# Substitutions in a minibinder against a Neisseria weaveri phage associated protein

The target is a phage associated protein from Neisseria weaveri.

Target sequence: MGFFDEATEYLKQMFDSANNTDDPGYLKPLAYMGMIYGLVDDAGYVIERLKRMESLEPNYQDDLERIYLLLKDTEVSQSAMVQAILAAKKLLAEKGLQIPTYSFGYSVEYDIFIELKMLCFETDVERLAEADESLSRLLVDMEESVDKNLINFNISCRPYNPSYGIGS

Starting binder sequence: MKKITEEEALEKMYEVFEAVVNDADEDEIDELIEEMVEAAKNKPRLLFNYLNLVELMKEAGDEDAEKLLNTYKRIVDLLKEREQ

Structure prediction before any mutation:
Amino acid sequence: MGFFDEATEYLKQMFDSANNTDDPGYLKPLAYMGMIYGLVDDAGYVIERLKRMESLEPNYQDDLERIYLLLKDTEVSQSAMVQAILAAKKLLAEKGLQIPTYSFGYSVEYDIFIELKMLCFETDVERLAEADESLSRLLVDMEESVDKNLINFNISCRPYNPSYGIGS
Amino acid sequence: MKKITEEEALEKMYEVFEAVVNDADEDEIDELIEEMVEAAKNKPRLLFNYLNLVELMKEAGDEDAEKLLNTYKRIVDLLKEREQ
């Protein structure tokens, strides 16, 4: 099938085993990886465990837990999130876009929305805008065929900025 | 109740972008904003399409991105007013 399908299945197996450890050094990266692969319920459970252990950093806790709670309020299914993110990764790979990392975020100022930014080694605005339009069409189709609650979730393609967090 | 296609909604968005970037007459921009508001009510994901493009322009250092973001705020404010 593809590299992304195998990674998703491996990650699901890691969540199945997550109850065997209380190590924050393992659980924190697991929760983050789960979120960026769409395993939002599995990641949410780990986030709750980390909160009870008081192992979440203030800023990390605010962002990741907040995103999980917002997604839960939308009632989008974990299966739909997994499918949408997997389809988006495949679409970008078919366009030849390399994605070294991801950024999950949300906005409350302009309407609450939740966004996964796929940070690409591409800086050409026209190419990135074309990819964003293709992602939008994909998500509209999946709203119809998979879960209408995906309307509350955006996936976008952005240039990877090595100075992320500095002057951006 | 108007139904529009995804492509028709995107055309409304691009009309707003072009008018704002080219400093069109205020009455023209206001009319296009009204059309954008109606398009976004029909196709809510249009708001994501708008922000996606503005964010890309911002990352590229395009000075028009801030004007477009201010226009976005007007569109959202109008949408919120009309929810009541």

However plausible they look, all structures and binding effects described here are computed predictions, and none is a measurement.

## Helix 3 and the charged rim

Mutant 1. Basically, E7->Q leaves predicted binding where it is. E7, on helix 1 of the binder, forms a salt bridge with the target's R137, and glutamine keeps the same partner through a hydrogen bond. The amide is about the size of the carboxylate but neutral, which suggests that a polar contact is enough here without the charge. The starting design remains the running best.

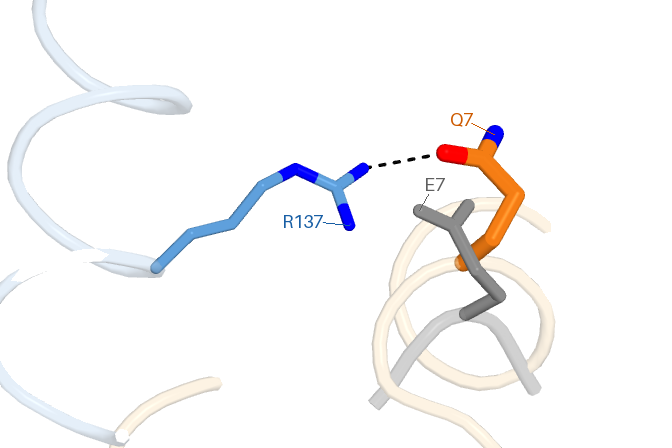
E7->Q beside the target's R137, with the old side chain in gray, the new one in orange and the target residue in blue. Dashes in these pictures mark polar contacts in a single prediction; only those that persist from model to model count as bonds in the text.

Mutant 2. If L47->D is applied to the binder, binding is expected to go down sharply. L47 sits on helix 3 and has no stable contact with the target, and the mutant cannot be placed reliably, so contacts do not explain the loss. Aspartate is charged and a poor helix former, and it may disturb the packing that holds this helix in position. L47 stays.

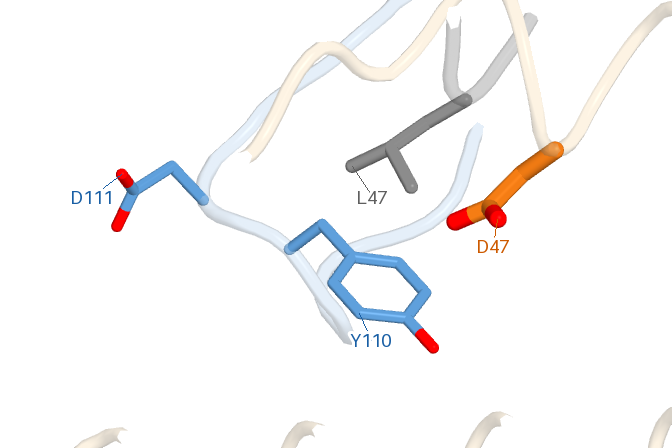
L47->D, shown with the target's Y110 and D111.

Mutant 3. The K80->R variant is compared with the running best, and its predicted binding is judged about equivalent. K80, on helix 4, only grazes the target's D111, whereas arginine reaches it to form a salt bridge. A charge pair at the rim may gain little over the interactions both groups already have with water. The substitution is not carried forward.

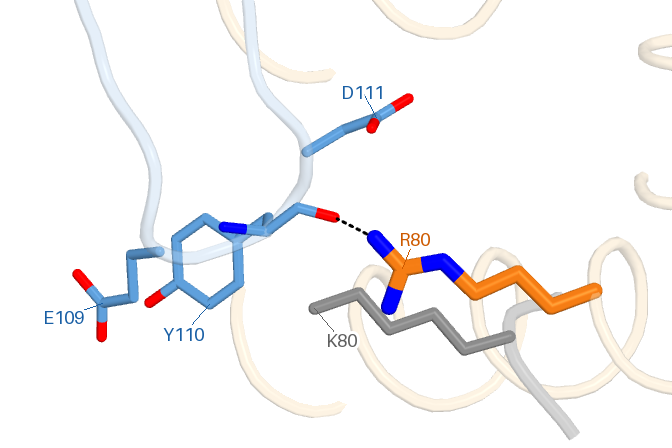
K80->R, shown with the target's E109, Y110 and D111.

Mutant 4. The N52->L variant, set against the running best, is predicted to be a far weaker binder. From helix 3, N52 rests against the target's D132 and hydrogen bonds to its N154 and R158. No dependable bound arrangement emerges with leucine. It is similar in size to asparagine but has no polar group on its side chain, so the likely cost is leaving those target residues without a partner. N52 is kept.

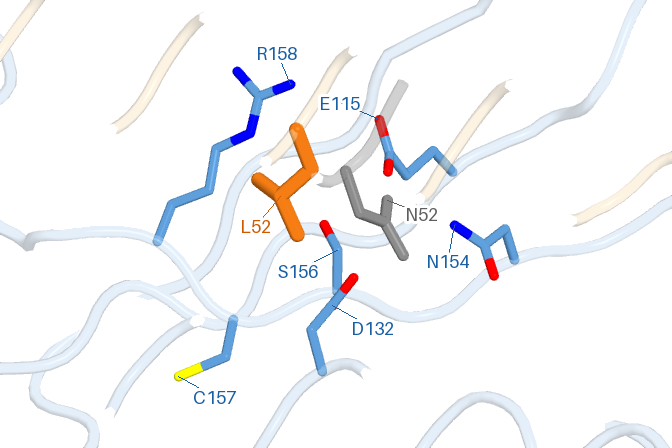
N52->L among the target's E115, D132, N154, S156, C157 and R158.

Mutant 5. With K80->F, the modelled hold of the binder on the target loosens greatly. The lysine makes only a glancing contact with the target's D111, and the mutant's position on the target is uncertain, so the size of the drop is unexplained. Since arginine is tolerated, this spot beside an acidic loop may prefer a flexible, positive side chain to a rigid, nonpolar ring. K80 stays.

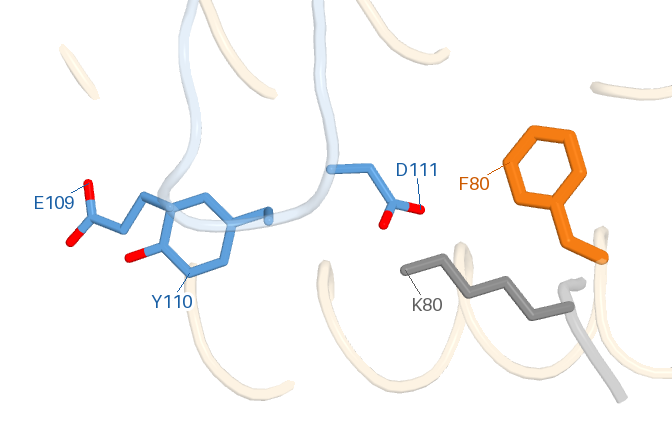
K80->F beside the target's E109, Y110 and D111.

Mutant 6. Basically, P44->V pushes predicted binding downward. P44 lies at the start of helix 3 and leans on the target's I151, while the valine mutant gives no trustworthy complex to inspect. Both side chains are small and nonpolar, so the difference may lie in the backbone: proline often suits the first turn of a helix, and valine may shape that turn less well. P44 is retained.

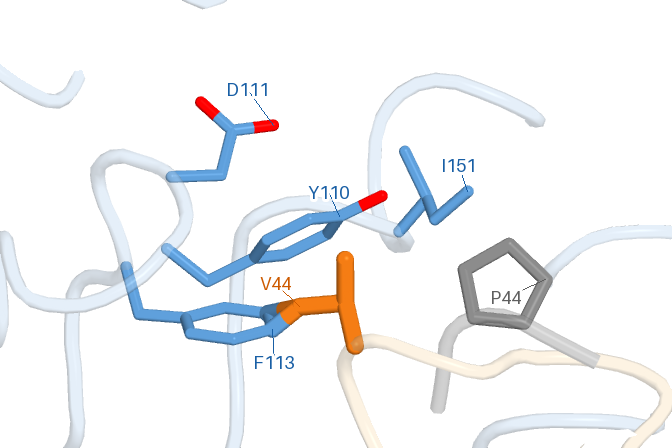
P44->V, shown with the target's Y110, D111, F113 and I151.

## Along the target's helix from D132 to V140

Mutant 7. If Y14->N is applied to the binder, binding is predicted to fall steeply. Y14 extends from helix 1 to hydrogen bond with the target's E133. The mutant has no well-defined binding mode. Asparagine can also donate a hydrogen bond, but it is much shorter and probably cannot span the gap, and any support the ring gives the binder's fold is lost too. The tyrosine stays.

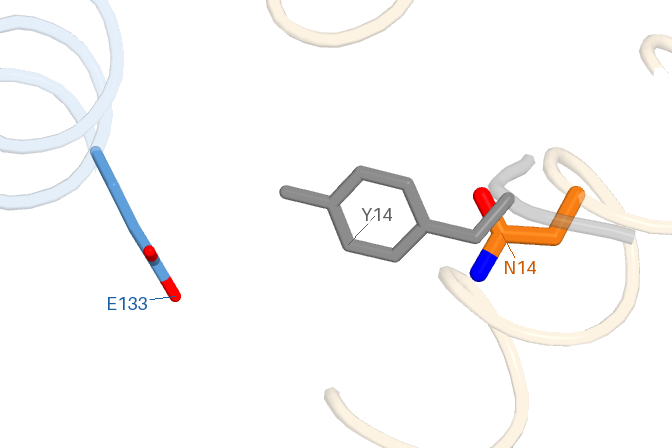
Y14->N, shown with the target's E133.

Mutant 8. The E7->F variant is weighed against the running best, and its computed binding is judged far worse. Phenylalanine cannot replace the salt bridge to the target's R137, and where the mutant would sit is unclear. Read alongside E7->Q, this suggests that position 7 can give up its charge but needs a polar, flexible side chain opposite the arginine. E7 remains.

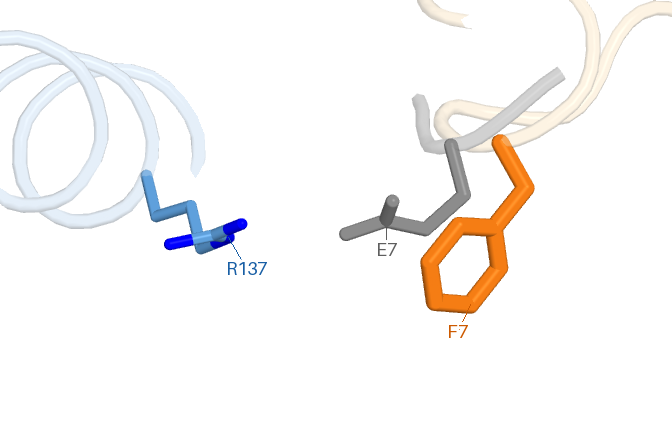
E7->F, laid onto the earlier design's pose, beside the target's R137.

Mutant 9. The N52->W variant, set against the running best, is a much weaker binder in the prediction. The amide that bonds to the target's N154 and R158 gives way to a bulky indole, and no reliable complex results. Crowding may contribute, but the smaller leucine also fares badly, so loss of the compact polar group is the inference that fits both. The substitution is dropped.

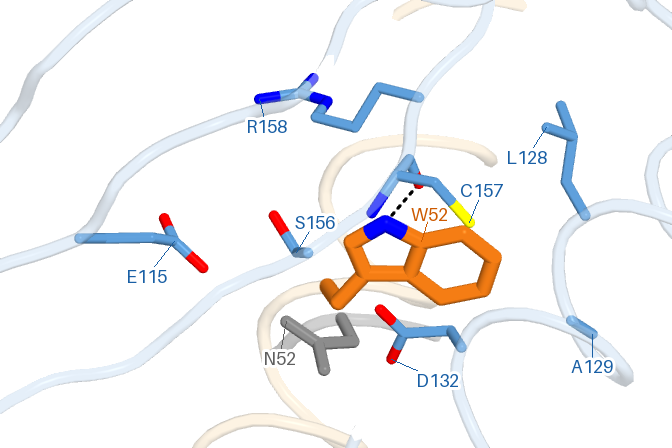
N52->W, with target residues including D132, S156, C157 and R158.

Mutant 10. With E6->I, the predicted hold of the binder on the target tightens. E6, on helix 1, lies against the target's V140, and isoleucine keeps that contact while also meeting the target's R137. Elsewhere, the binder's K43 now touches the target's V140, and the binder's L56 reaches the target's V125. A branched hydrocarbon plausibly suits valine and the aliphatic stem of arginine better than a carboxylate does, though the added contacts nearby may share the credit. This mutant becomes the running best.

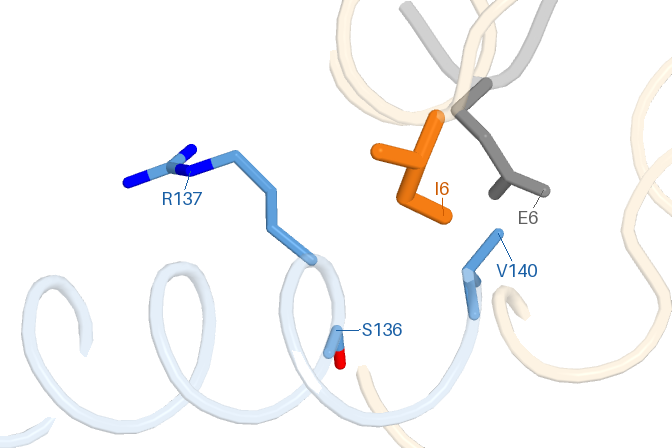
E6->I beside the target's S136, R137 and V140.

## Helix 3 and the loop leading into it

Mutant 11. Basically, L56->W pushes predicted binding far downward. L56, on helix 3, nestles among the target's V125, L128, A129 and R158, between a helix and a strand. The tryptophan mutant cannot be positioned with confidence. This largely nonpolar site seems to have room for leucine but not for a broad, rigid ring system. L56 is kept.

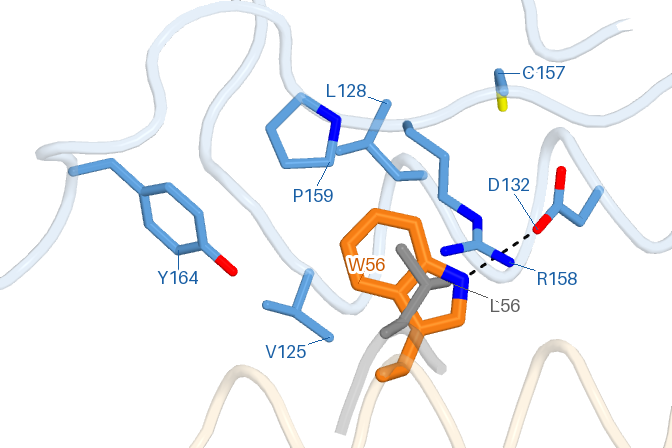
L56->W, with target residues including V125, L128, R158, P159 and Y164.

Mutant 12. If L56->F is applied to the binder, binding is expected to go down a long way. Phenylalanine touches the same target residues as leucine: V125, L128, A129 and R158. Farther off, the target's Y110 loses the binder's L69 and gains its V76. These contacts do not account for so large a loss. With both aromatic replacements faring poorly, shape is the likely issue, since a ring can touch the same neighbors and still fit badly. The running best is unchanged.

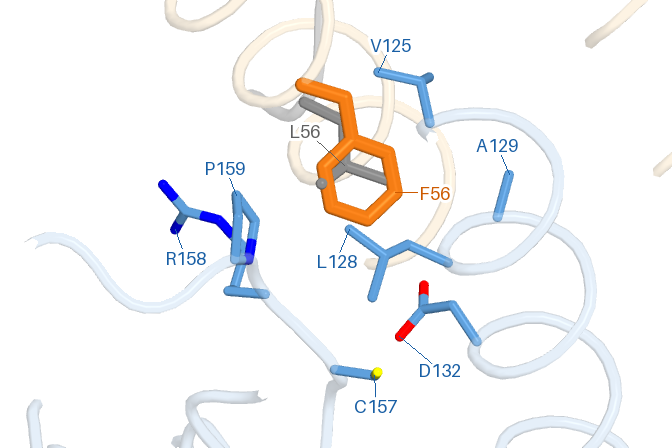
L56->F, with target residues including V125, L128, A129 and R158.

Mutant 13. The N49->H variant is compared with the running best, and its predicted binding is judged better. N49, on helix 3, hydrogen bonds to the target's S136. Histidine bonds to the target's D132 instead and lies against both D132 and E133. The binder's N52 also gains a hydrogen bond to the backbone of the target's C157, and its L53 meets the target's A129, while its L56 slips away from the target's V125. The imidazole probably helps by offering these acidic residues both a donor and a flat surface. H49 is carried forward with I6.

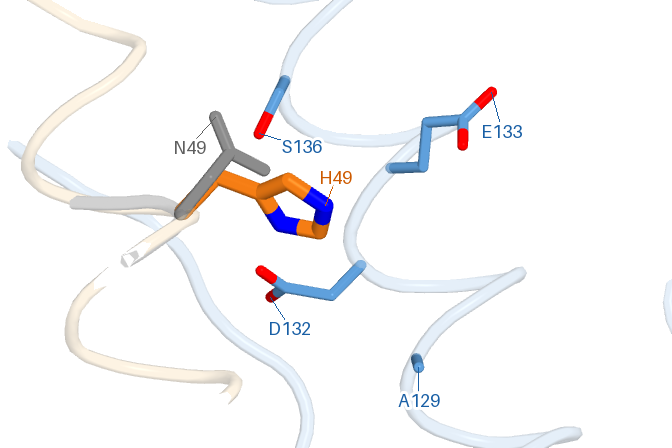
N49->H beside the target's A129, D132, E133 and S136.

Mutant 14. The K43->Y variant, set against the running best, is predicted to be a stronger binder. Position 43 is in the loop just before helix 3, and both lysine and tyrosine rest on the target's V140. The ring may cover that nonpolar side chain more effectively. In the same model, the binder's K80 forms a salt bridge with the target's D111, and the binder's I6 loses touch with the target's R137 and V140, so tyrosine appears to take over part of the isoleucine's role. Y43 joins I6 and H49 in the running best.

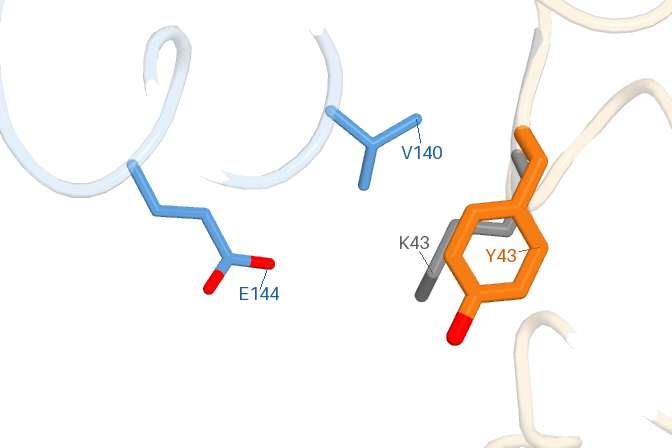
K43->Y, shown with the target's V140 and E144.

Mutant 15. With F48->N, the computed hold of the binder on the target is essentially unchanged. F48, on helix 3, sits against the target's F113 and N154, and the smaller asparagine keeps both neighbors. A salt bridge appears between the binder's E55 and the target's R158, while the one from the binder's K80 to the target's D111 disappears. The ring seems dispensable, although these other shifts could mask a cost. The running best keeps F48.

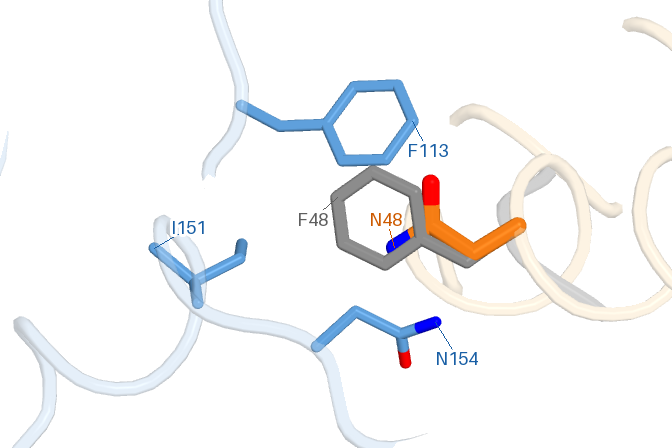
F48->N beside the target's F113, I151 and N154.

Mutant 16. Basically, L53->E drives predicted binding steeply downward. L53, on helix 3, makes a nonpolar contact with the target's A129, and the glutamate mutant yields no convincing placement. An alanine side chain offers a carboxylate nothing to pair with, and the target's nearby D132 and E133 may repel it. L53 stays.

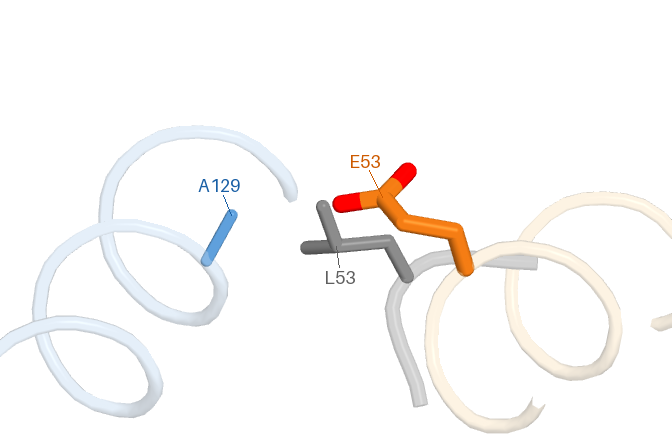
L53->E, shown with the target's A129.

## The whole interface

The best design overall is mutant 14, which carries E6->I, K43->Y and N49->H. It is predicted to bind far better than the starting design, and its interface is modelled with confidence.

Final binder sequence: MKKITIEEALEKMYEVFEAVVNDADEDEIDELIEEMVEAAKNYPRLLFHYLNLVELMKEAGDEDAEKLLNTYKRIVDLLKEREQ

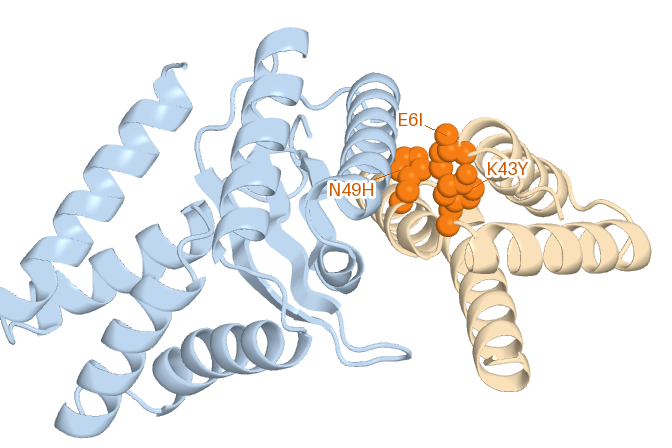
The final complex, with the target in pale blue, the binder in pale orange and the side chains that differ from the start as orange spheres.

The predictions favor a binder whose helix 3 matches polar and nonpolar patches of the target in turn. At the polar center, the binder's H49 and N52 hydrogen bond to the target's D132, and N52 also reaches the backbone of the target's C157. Beyond them, leucines are favored at binder positions 53 and 56, against the target's A129 and its surroundings. Near the start of the helix, the binder's R45 forms a salt bridge with the target's E143 and hydrogen bonds to the target's N154 and the backbone of its L150 and F153. It looks like an anchor, though no mutant tests it.

Around that core, the predictions favor nonpolar cover for the target's V140, supplied by the binder's I6 at first and by its Y43 in the final design. They also favor the long reach of tyrosine at binder position 14 toward the target's E133, proline at 44 and leucine at 47. There is some latitude elsewhere on the binder: glutamate or glutamine at 7, phenylalanine or asparagine at 48, and lysine or arginine at 80.

The changes to avoid in the binder, by these predictions, are hydrophobic replacements for N52, aromatic rings at 56, phenylalanine at 7 or 80, acidic residues in place of L47 or L53, a short amide at 14 and valine at 44. An added salt bridge at the rim should not be assumed to improve predicted binding.